# Designing a nanobody against a DUF2493 domain-containing protein

Target, a DUF2493 domain-containing protein from Nitrospiraceae bacterium: MMWYLVSGSRDFPDESLVRETIRRVVQSTDTLLHGGARGVDTWCAEEAKQCGATVLHRPARWETYGRSAGMQRNTDMLKEVVEQADPYHVFLFWDGQSRGTAHMLLMVRKRKLPHTLILPE

Starting nanobody, numbered sequentially along the chain: EVQLQESGGGLVQAGGSLRLSCAASGRTDSIFNVGWFRQAPGKEREFVAEILGFASSTYYADSVKGRFTISRDNAKNTVYLQMNSLKPEDTAVYYCAAGLFRGLGKFYWGQGTQVTVSS

Predicted complex (target, then binder):
Amino acid sequence: MMWYLVSGSRDFPDESLVRETIRRVVQSTDTLLHGGARGVDTWCAEEAKQCGATVLHRPARWETYGRSAGMQRNTDMLKEVVEQADPYHVFLFWDGQSRGTAHMLLMVRKRKLPHTLILPE
Amino acid sequence: EVQLQESGGGLVQAGGSLRLSCAASGRTDSIFNVGWFRQAPGKEREFVAEILGFASSTYYADSVKGRFTISRDNAKNTVYLQMNSLKPEDTAVYYCAAGLFRGLGKFYWGQGTQVTVSS
């Protein structure tokens, strides 16, 4: 059983790359954790559901953190997967510009966590 | 399982070019990604470049961006690293490594090929 944390740019331009990655990697015994943003998060969640995997959604708490809610959710999801999953892997689909995915990338690299960074063609 | 064999290493003068090859055999349809890593004497192995086994997406270490190009020939089950504008600091043993769709984080490693860049 594998846990996958996915994060990506809301405007990531290559939907088919995201969907094919998840479809080929995720098995029905796996868990996918995502933040529910449009784009990458939504595409990954849909593909994982079609694979029969468990899909966990962690929405941002806008009332608590305002405009920092996305970053706090990302921090919380990373903490959850590091503390509760063995094994796990982080997928980052980044357009090279979005700040939310850059923040997640910084965190996983600083901590040397298992991850894959995927850029568009 | 998957076996990898590197080739194409050698001695080259600074500013020159080399192309490394990583030939894969075995369950090659299970390959998620192929990466190149390098290890200079007395240093830790470091990441160089990566390409997905099923797509054209690539990723490069900052130290090689613009100089190195990774590519794949599916008919030959071979991944290439084209190294241009070589510098003495690129001198290392270069390894290819493959990750599989199931078992991410575990790499199957080749034996390595020496690249020496003289000034």

All structures and binding effects here are computed, so experiments might show something different.

## Design 1

The starting nanobody has no reliable placement on the target, so its residues have no known partners. What happens with aspartate in place of its Thr58 (CDR2) and serine in place of its Arg102 (CDR3)?

Prediction: This shift toward negative charge is computed to be unfavorable. Placement stays uncertain, leaving no contacts to explain why.

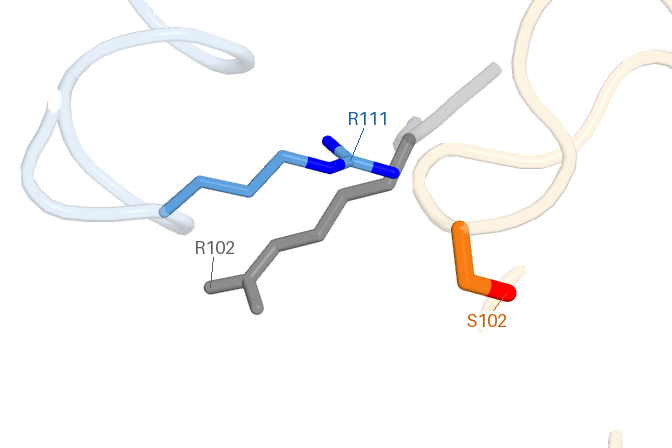
Serine in place of Arg102 with target Arg111, showing old side chains in gray, new ones in orange and target residues in blue. In every panel, a dashed line is a polar contact in that particular model; the text follows the consensus of the predictions, so the two can differ.

## Design 2

What does isoleucine in place of the nanobody's Thr58 do alone?

Prediction: It is expected to reduce affinity. The side chain keeps its branching and loses its hydroxyl, but no dependable interface emerges.

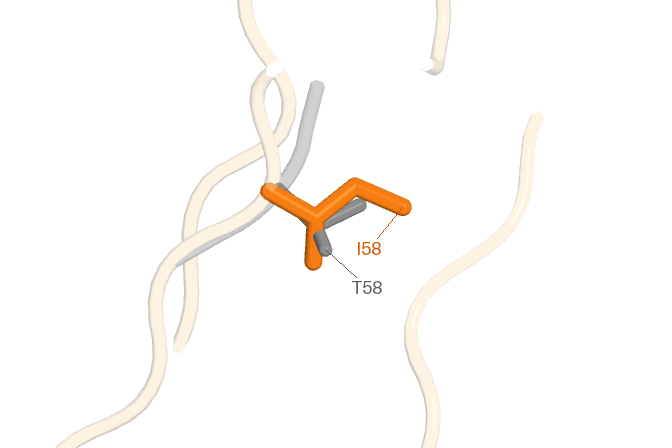
Isoleucine in place of Thr58, with no target residue close enough to draw.

## Design 3

How does the nanobody fare with aspartate in place of Ser30 (CDR1), arginine in place of Gly99 and glutamate in place of Phe101 (both CDR3)?

Prediction: The added charges are predicted to weaken binding, and none finds a trustworthy partner.

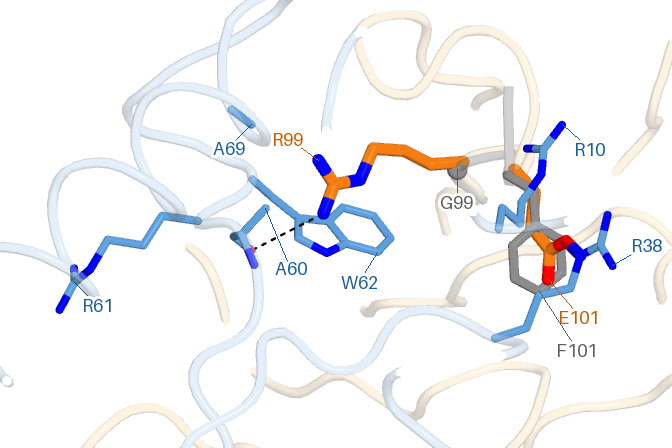
The substitutions at 99 and 101, with target residues including Arg10, Arg38 and Trp62.

## Design 4

What follows from glycine in place of the nanobody's Ser56 (CDR2), valine in place of Leu104 and tyrosine in place of Phe107 (both CDR3)?

Prediction: These modest changes are predicted to diminish binding, with the complex still unresolved.

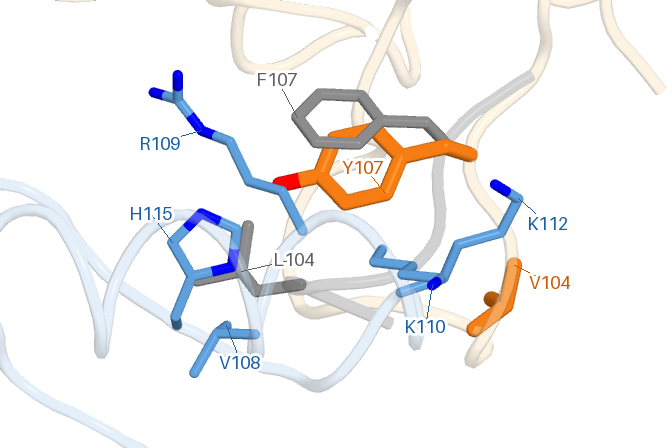
The substitutions at 104 and 107, with target residues including Arg109, Lys110 and Lys112.

## Design 5

Isoleucine in place of the nanobody's Leu52 (CDR2) moves a branch, and tyrosine in place of Phe101 adds a hydroxyl. What is their effect?

Prediction: Though conservative, the pair is computed to be unfavorable. The binding site remains undefined.

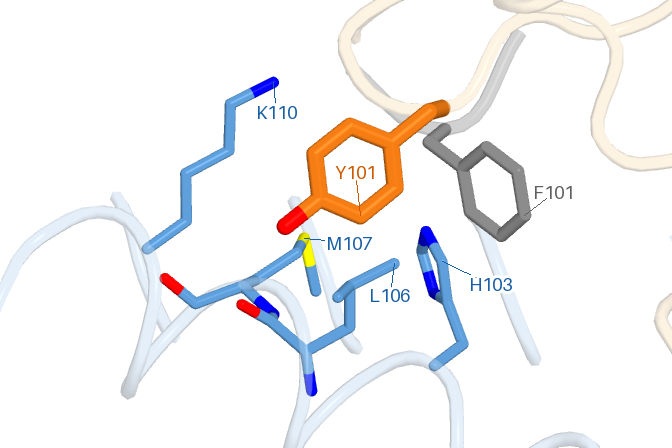
Tyrosine in place of Phe101, with target His103, Leu106, Met107 and Lys110.

## Design 6

How does the nanobody respond to tyrosine in place of Leu52, histidine in place of Tyr59 (CDR2) and phenylalanine in place of Leu104?

Prediction: Having rings at all three positions is expected to reduce affinity, again without a credible docking arrangement.

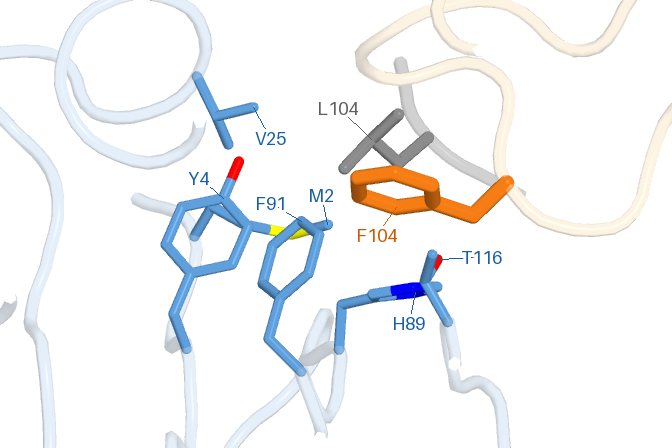
Phenylalanine in place of Leu104, with target residues including Tyr4, Val25 and Phe91.

## Design 7

What about arginine in place of both Phe54 and Ser57 in the nanobody's CDR2, with asparagine in place of Phe101?

Prediction: Binding is predicted to weaken. Two aromatic rings give way to polar groups, but the structure is too uncertain to assign a cause.

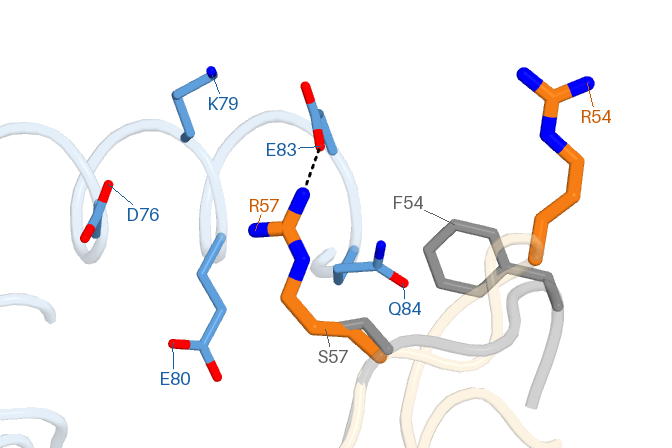
The arginines at 54 and 57, with target residues including Asp76, Glu80 and Glu83.

## Design 8

Proline in place of the nanobody's Phe54 constrains the backbone, while aspartate in place of Ser56 adds charge. How does that play out?

Prediction: The combination is predicted to diminish binding and leaves the nanobody's position in doubt.

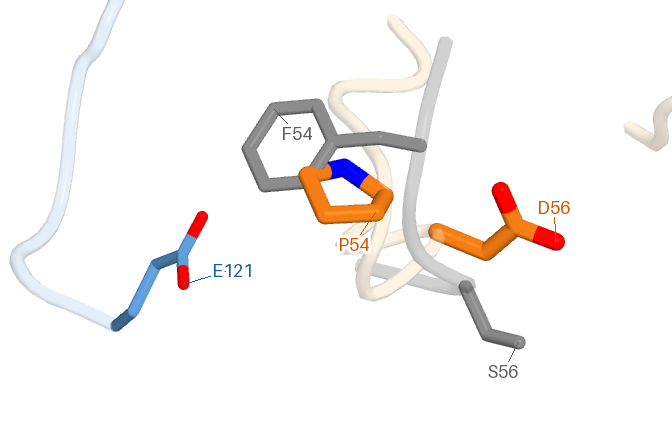
The substitutions at 54 and 56, with target Glu121.

## Design 9

What if proline in place of the nanobody's Phe54 comes with tyrosine in place of Phe32 (CDR1)?

Prediction: This pairing is also computed to be unfavorable, with no reliable contacts to interpret.

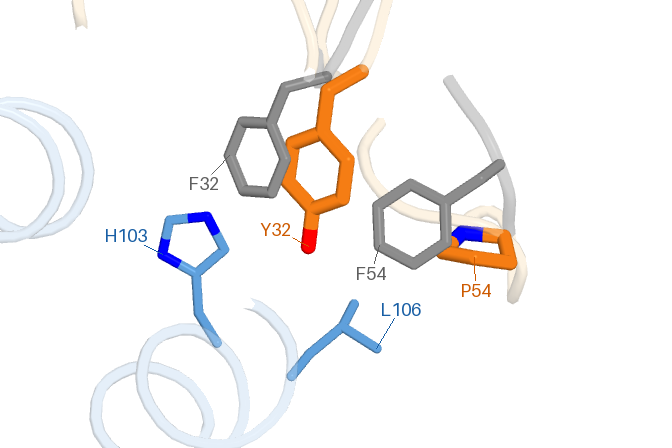
The substitutions at 32 and 54, with target His103 and Leu106.

## Design 10

What comes of leucine in place of the nanobody's Phe54, phenylalanine in place of Tyr59 and arginine in place of Leu104?

Prediction: Affinity is expected to fall. Position 59 loses its hydroxyl but keeps its ring, and docking stays ambiguous.

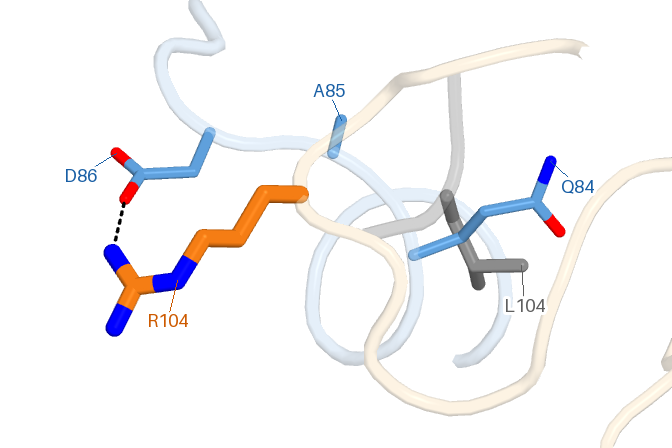
Arginine in place of Leu104, with target Gln84, Ala85 and Asp86.

## Design 11

Consider asparagine in place of the nanobody's Ser56 and tyrosine in place of both Ser57 and Leu104. How do these larger side chains fare?

Prediction: They are predicted to weaken binding, and no consistent interface forms.

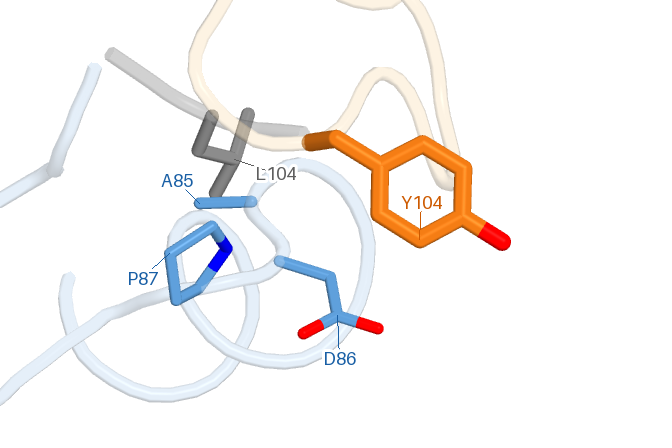
Tyrosine in place of Leu104, with target Ala85, Asp86 and Pro87.

## Design 12

What results from leucine in place of the nanobody's Phe32, tyrosine in place of Phe101 and lysine in place of Arg102?

Prediction: Although charge is preserved, the set is predicted to diminish binding. Its contacts remain uncertain.

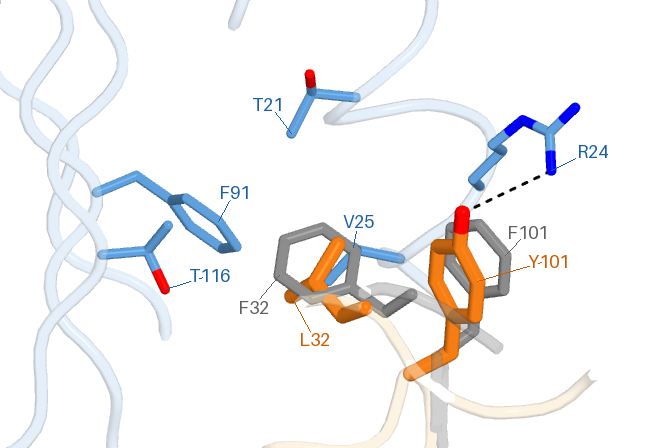
The substitutions at 32 and 101, with target residues including Thr21, Arg24 and Val25.

## Design 13

Tyrosine in place of the nanobody's Phe54 and serine in place of Leu104 each introduce a hydroxyl. Which way does binding move?

Prediction: The change is computed to be unfavorable, with placement still unsettled. The starting sequence remains the best design so far.

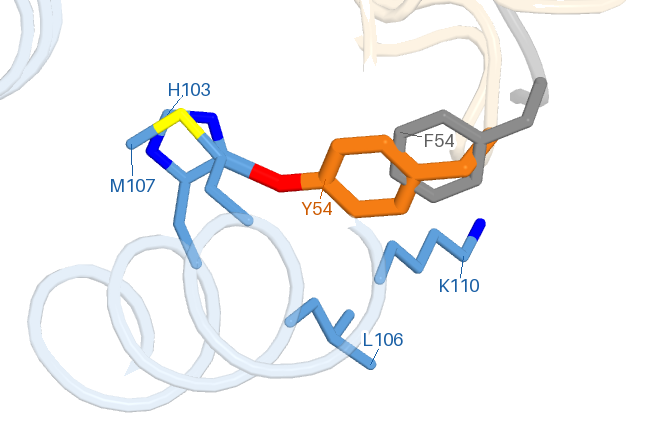
Tyrosine in place of Phe54, with target His103, Leu106, Met107 and Lys110.

## Design 14

The nanobody's Tyr59 has no established partner. What does asparagine in place of Tyr59 do alone?

Prediction: It is predicted to strengthen binding greatly, and it carries forward. The nanobody now docks in a defined way, with Asn59 hydrogen bonding to the backbone of target Leu117 and packing against that residue.

Leu117 lies in a strand. A short amide probably satisfies its backbone at a distance too tight for a ring. This fits the histidine and phenylalanine designs, though both carried other substitutions.

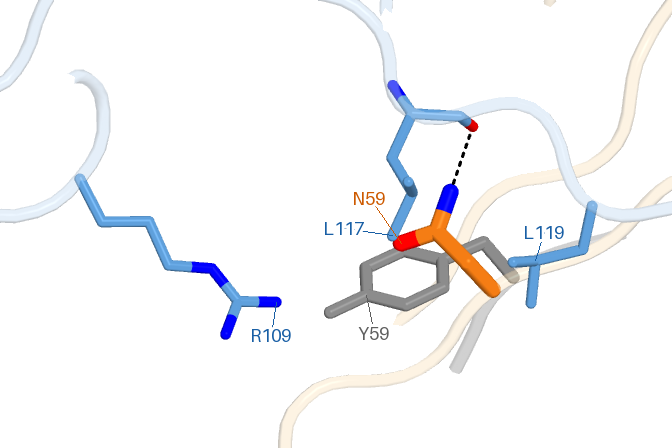
Asparagine in place of Tyr59, with target Arg109, Leu117 and Leu119.

## Design 15

In the best design so far, Asn59 bonds to target Leu117, while Gly99 has no lasting target contact. What happens with tyrosine in place of Asn59 and arginine in place of Gly99?

Prediction: Affinity is expected to drop sharply, and the defined docking disappears. Losing the asparagine's backbone bond is the likely cause, so this says little about arginine itself.

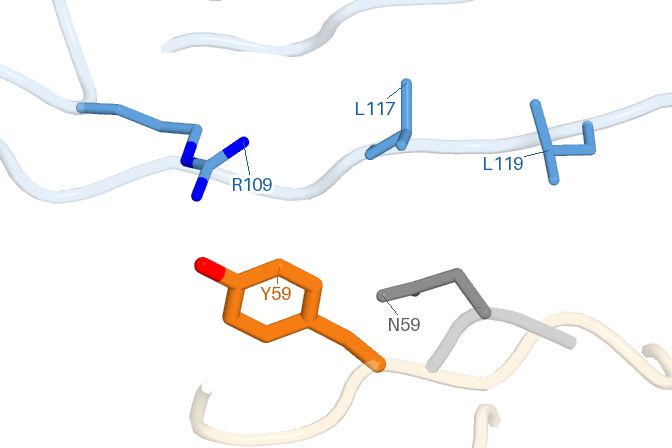
Tyrosine in place of Asn59, with target Arg109, Leu117 and Leu119.

## Design 16

The nanobody's Leu52 rests against target Ile118, and its Ser56 against target Glu121. What is the effect of isoleucine in place of Leu52 and glycine in place of Ser56?

Prediction: The pair is predicted to diminish binding greatly, and placement becomes unreliable despite Asn59. Isoleucine may fit poorly against Ile118, or glycine may loosen the loop and give up the Glu121 contact. Their effects cannot be separated.

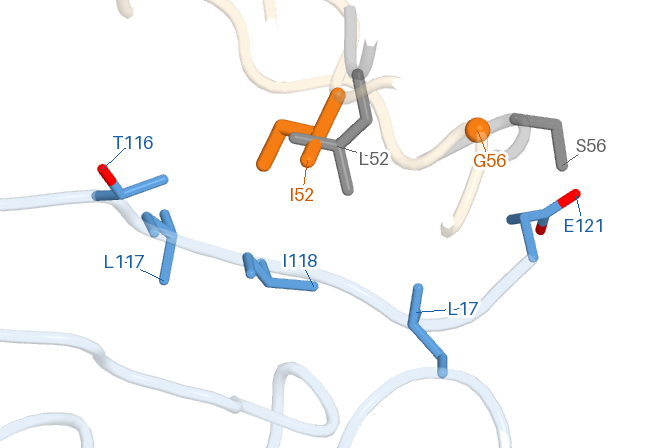
The substitutions at 52 and 56, with target residues including Ile118 and Glu121.

## Design 17

The nanobody's Ser56 and Asn59 touch target Glu121 and Leu117, respectively. How does it fare with glycine in place of Ser56 and tyrosine in place of Asn59?

Prediction: This is computed to be highly unfavorable, with no dependable complex. Every design with Tyr59 has lacked one, so the returning ring could be explanation enough.

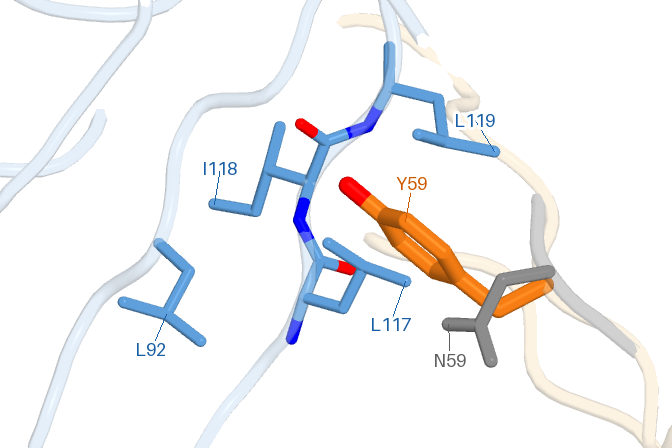
Tyrosine in place of Asn59, with target Leu92, Leu117, Ile118 and Leu119.

## Design 18

Neither Gly99 nor Gly105 in CDR3 keeps steady contact with the target in the best design so far. What follows from lysine in place of Gly99 and asparagine in place of Gly105?

Prediction: Together they are predicted to boost binding greatly, and both are kept. Lys99 hydrogen bonds to target Thr116. Asn105 bonds to target His89 and the backbone of Tyr88, and lies against target Pro114.

Elsewhere, the nanobody's Ser56 gains a hydrogen bond to target Glu121, while its Phe54 and Asn59 lose packing against target Leu17 and Leu117, respectively. The new side chains likely help by reaching polar strand groups that glycine cannot, though neither earns the credit alone.

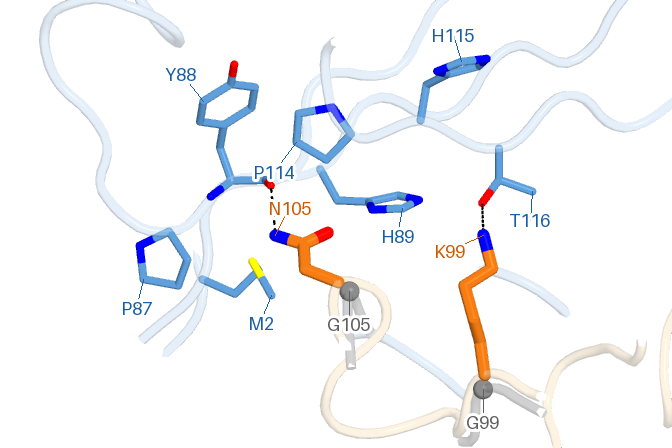
Lysine and asparagine in place of Gly99 and Gly105, with target residues including Tyr88, His89, Pro114 and Thr116.

## Design 19

The nanobody's Phe101 leans on target Arg24, while its Asn33 (CDR1) and Gly53 (CDR2) have no persistent target partners. What happens with threonine in place of Asn33, tryptophan in place of Gly53 and isoleucine in place of Phe101?

Prediction: The set is expected to enhance affinity and is kept. Ile101 only grazes target Arg24 and Val25, and Thr33 and Trp53 make no steady target contact.

Other nanobody residues gain packing: Phe54 against target Arg24, Asn59 against target Leu117 and Leu104 against target Tyr4. Meanwhile, Phe32 leaves target Thr116, and Ser56 loses a hydrogen bond to target Glu121. The substitutions' own contacts do not explain the gain, which may come from reshaped loops.

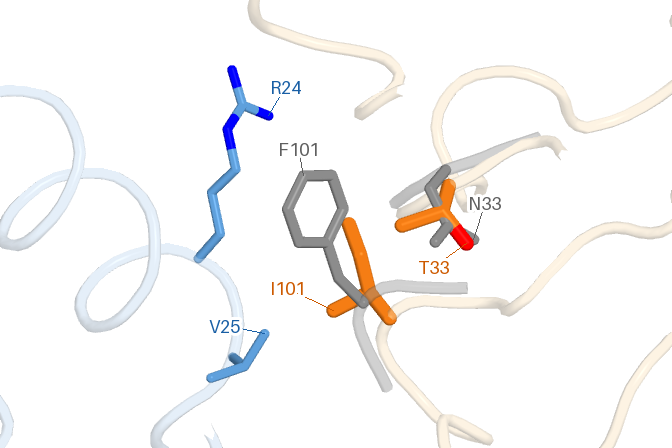
The substitutions at 33 and 101, with target Arg24 and Val25.

## What this target wants

Design 19 is the best overall, with a confidently modelled interface and far stronger predicted binding than the start.

Final nanobody: EVQLQESGGGLVQAGGSLRLSCAASGRTDSIFTVGWFRQAPGKEREFVAEILWFASSTNYADSVKGRFTISRDNAKNTVYLQMNSLKPEDTAVYYCAAKLIRGLNKFYWGQGTQVTVSS

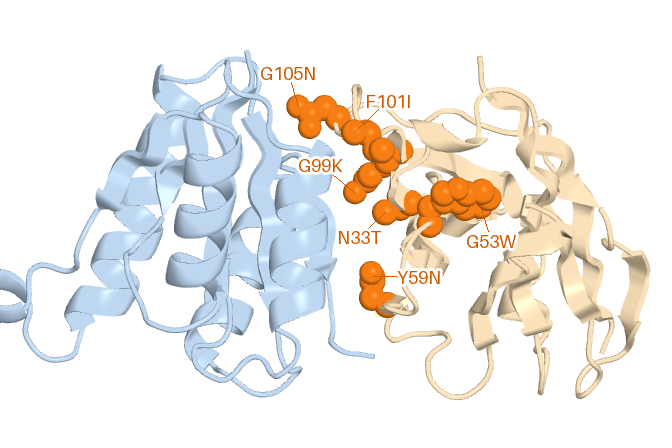
The final complex, with the target pale blue, the nanobody pale orange and side chains that differ from the start as orange spheres.

The predictions favor polar side chains that hydrogen bond along the target's strands and adjoining loops, often to backbone atoms. The clearest case is the nanobody's Asn59, which bonds to target Leu117 and is the only beneficial substitution tested alone. Lys99 reaches target His115 and Thr116, and Asn105 reaches target Tyr88 and His89. Ser56 and Ser57 extend this network to target Glu121 and Leu119, respectively.

The favored design also covers the neighboring helix and strand surface with hydrophobic side chains. Its Phe32 meets target Thr21, Val25 and Phe91, while its Phe54 meets target Glu20, Thr21 and Arg24. Its Leu104 sits against target Tyr4, Val25, His89 and Phe91, and its Leu52 against target Ile118. At the helix's end, the nanobody's long, polar Arg102 bonds to target Gln27 and the backbone of Arg24 and Val25. These roles come from the model's contacts, as none was tested singly.

The predictions argue against a ring at nanobody position 59, especially tyrosine, and against combining isoleucine at 52 with glycine at 56.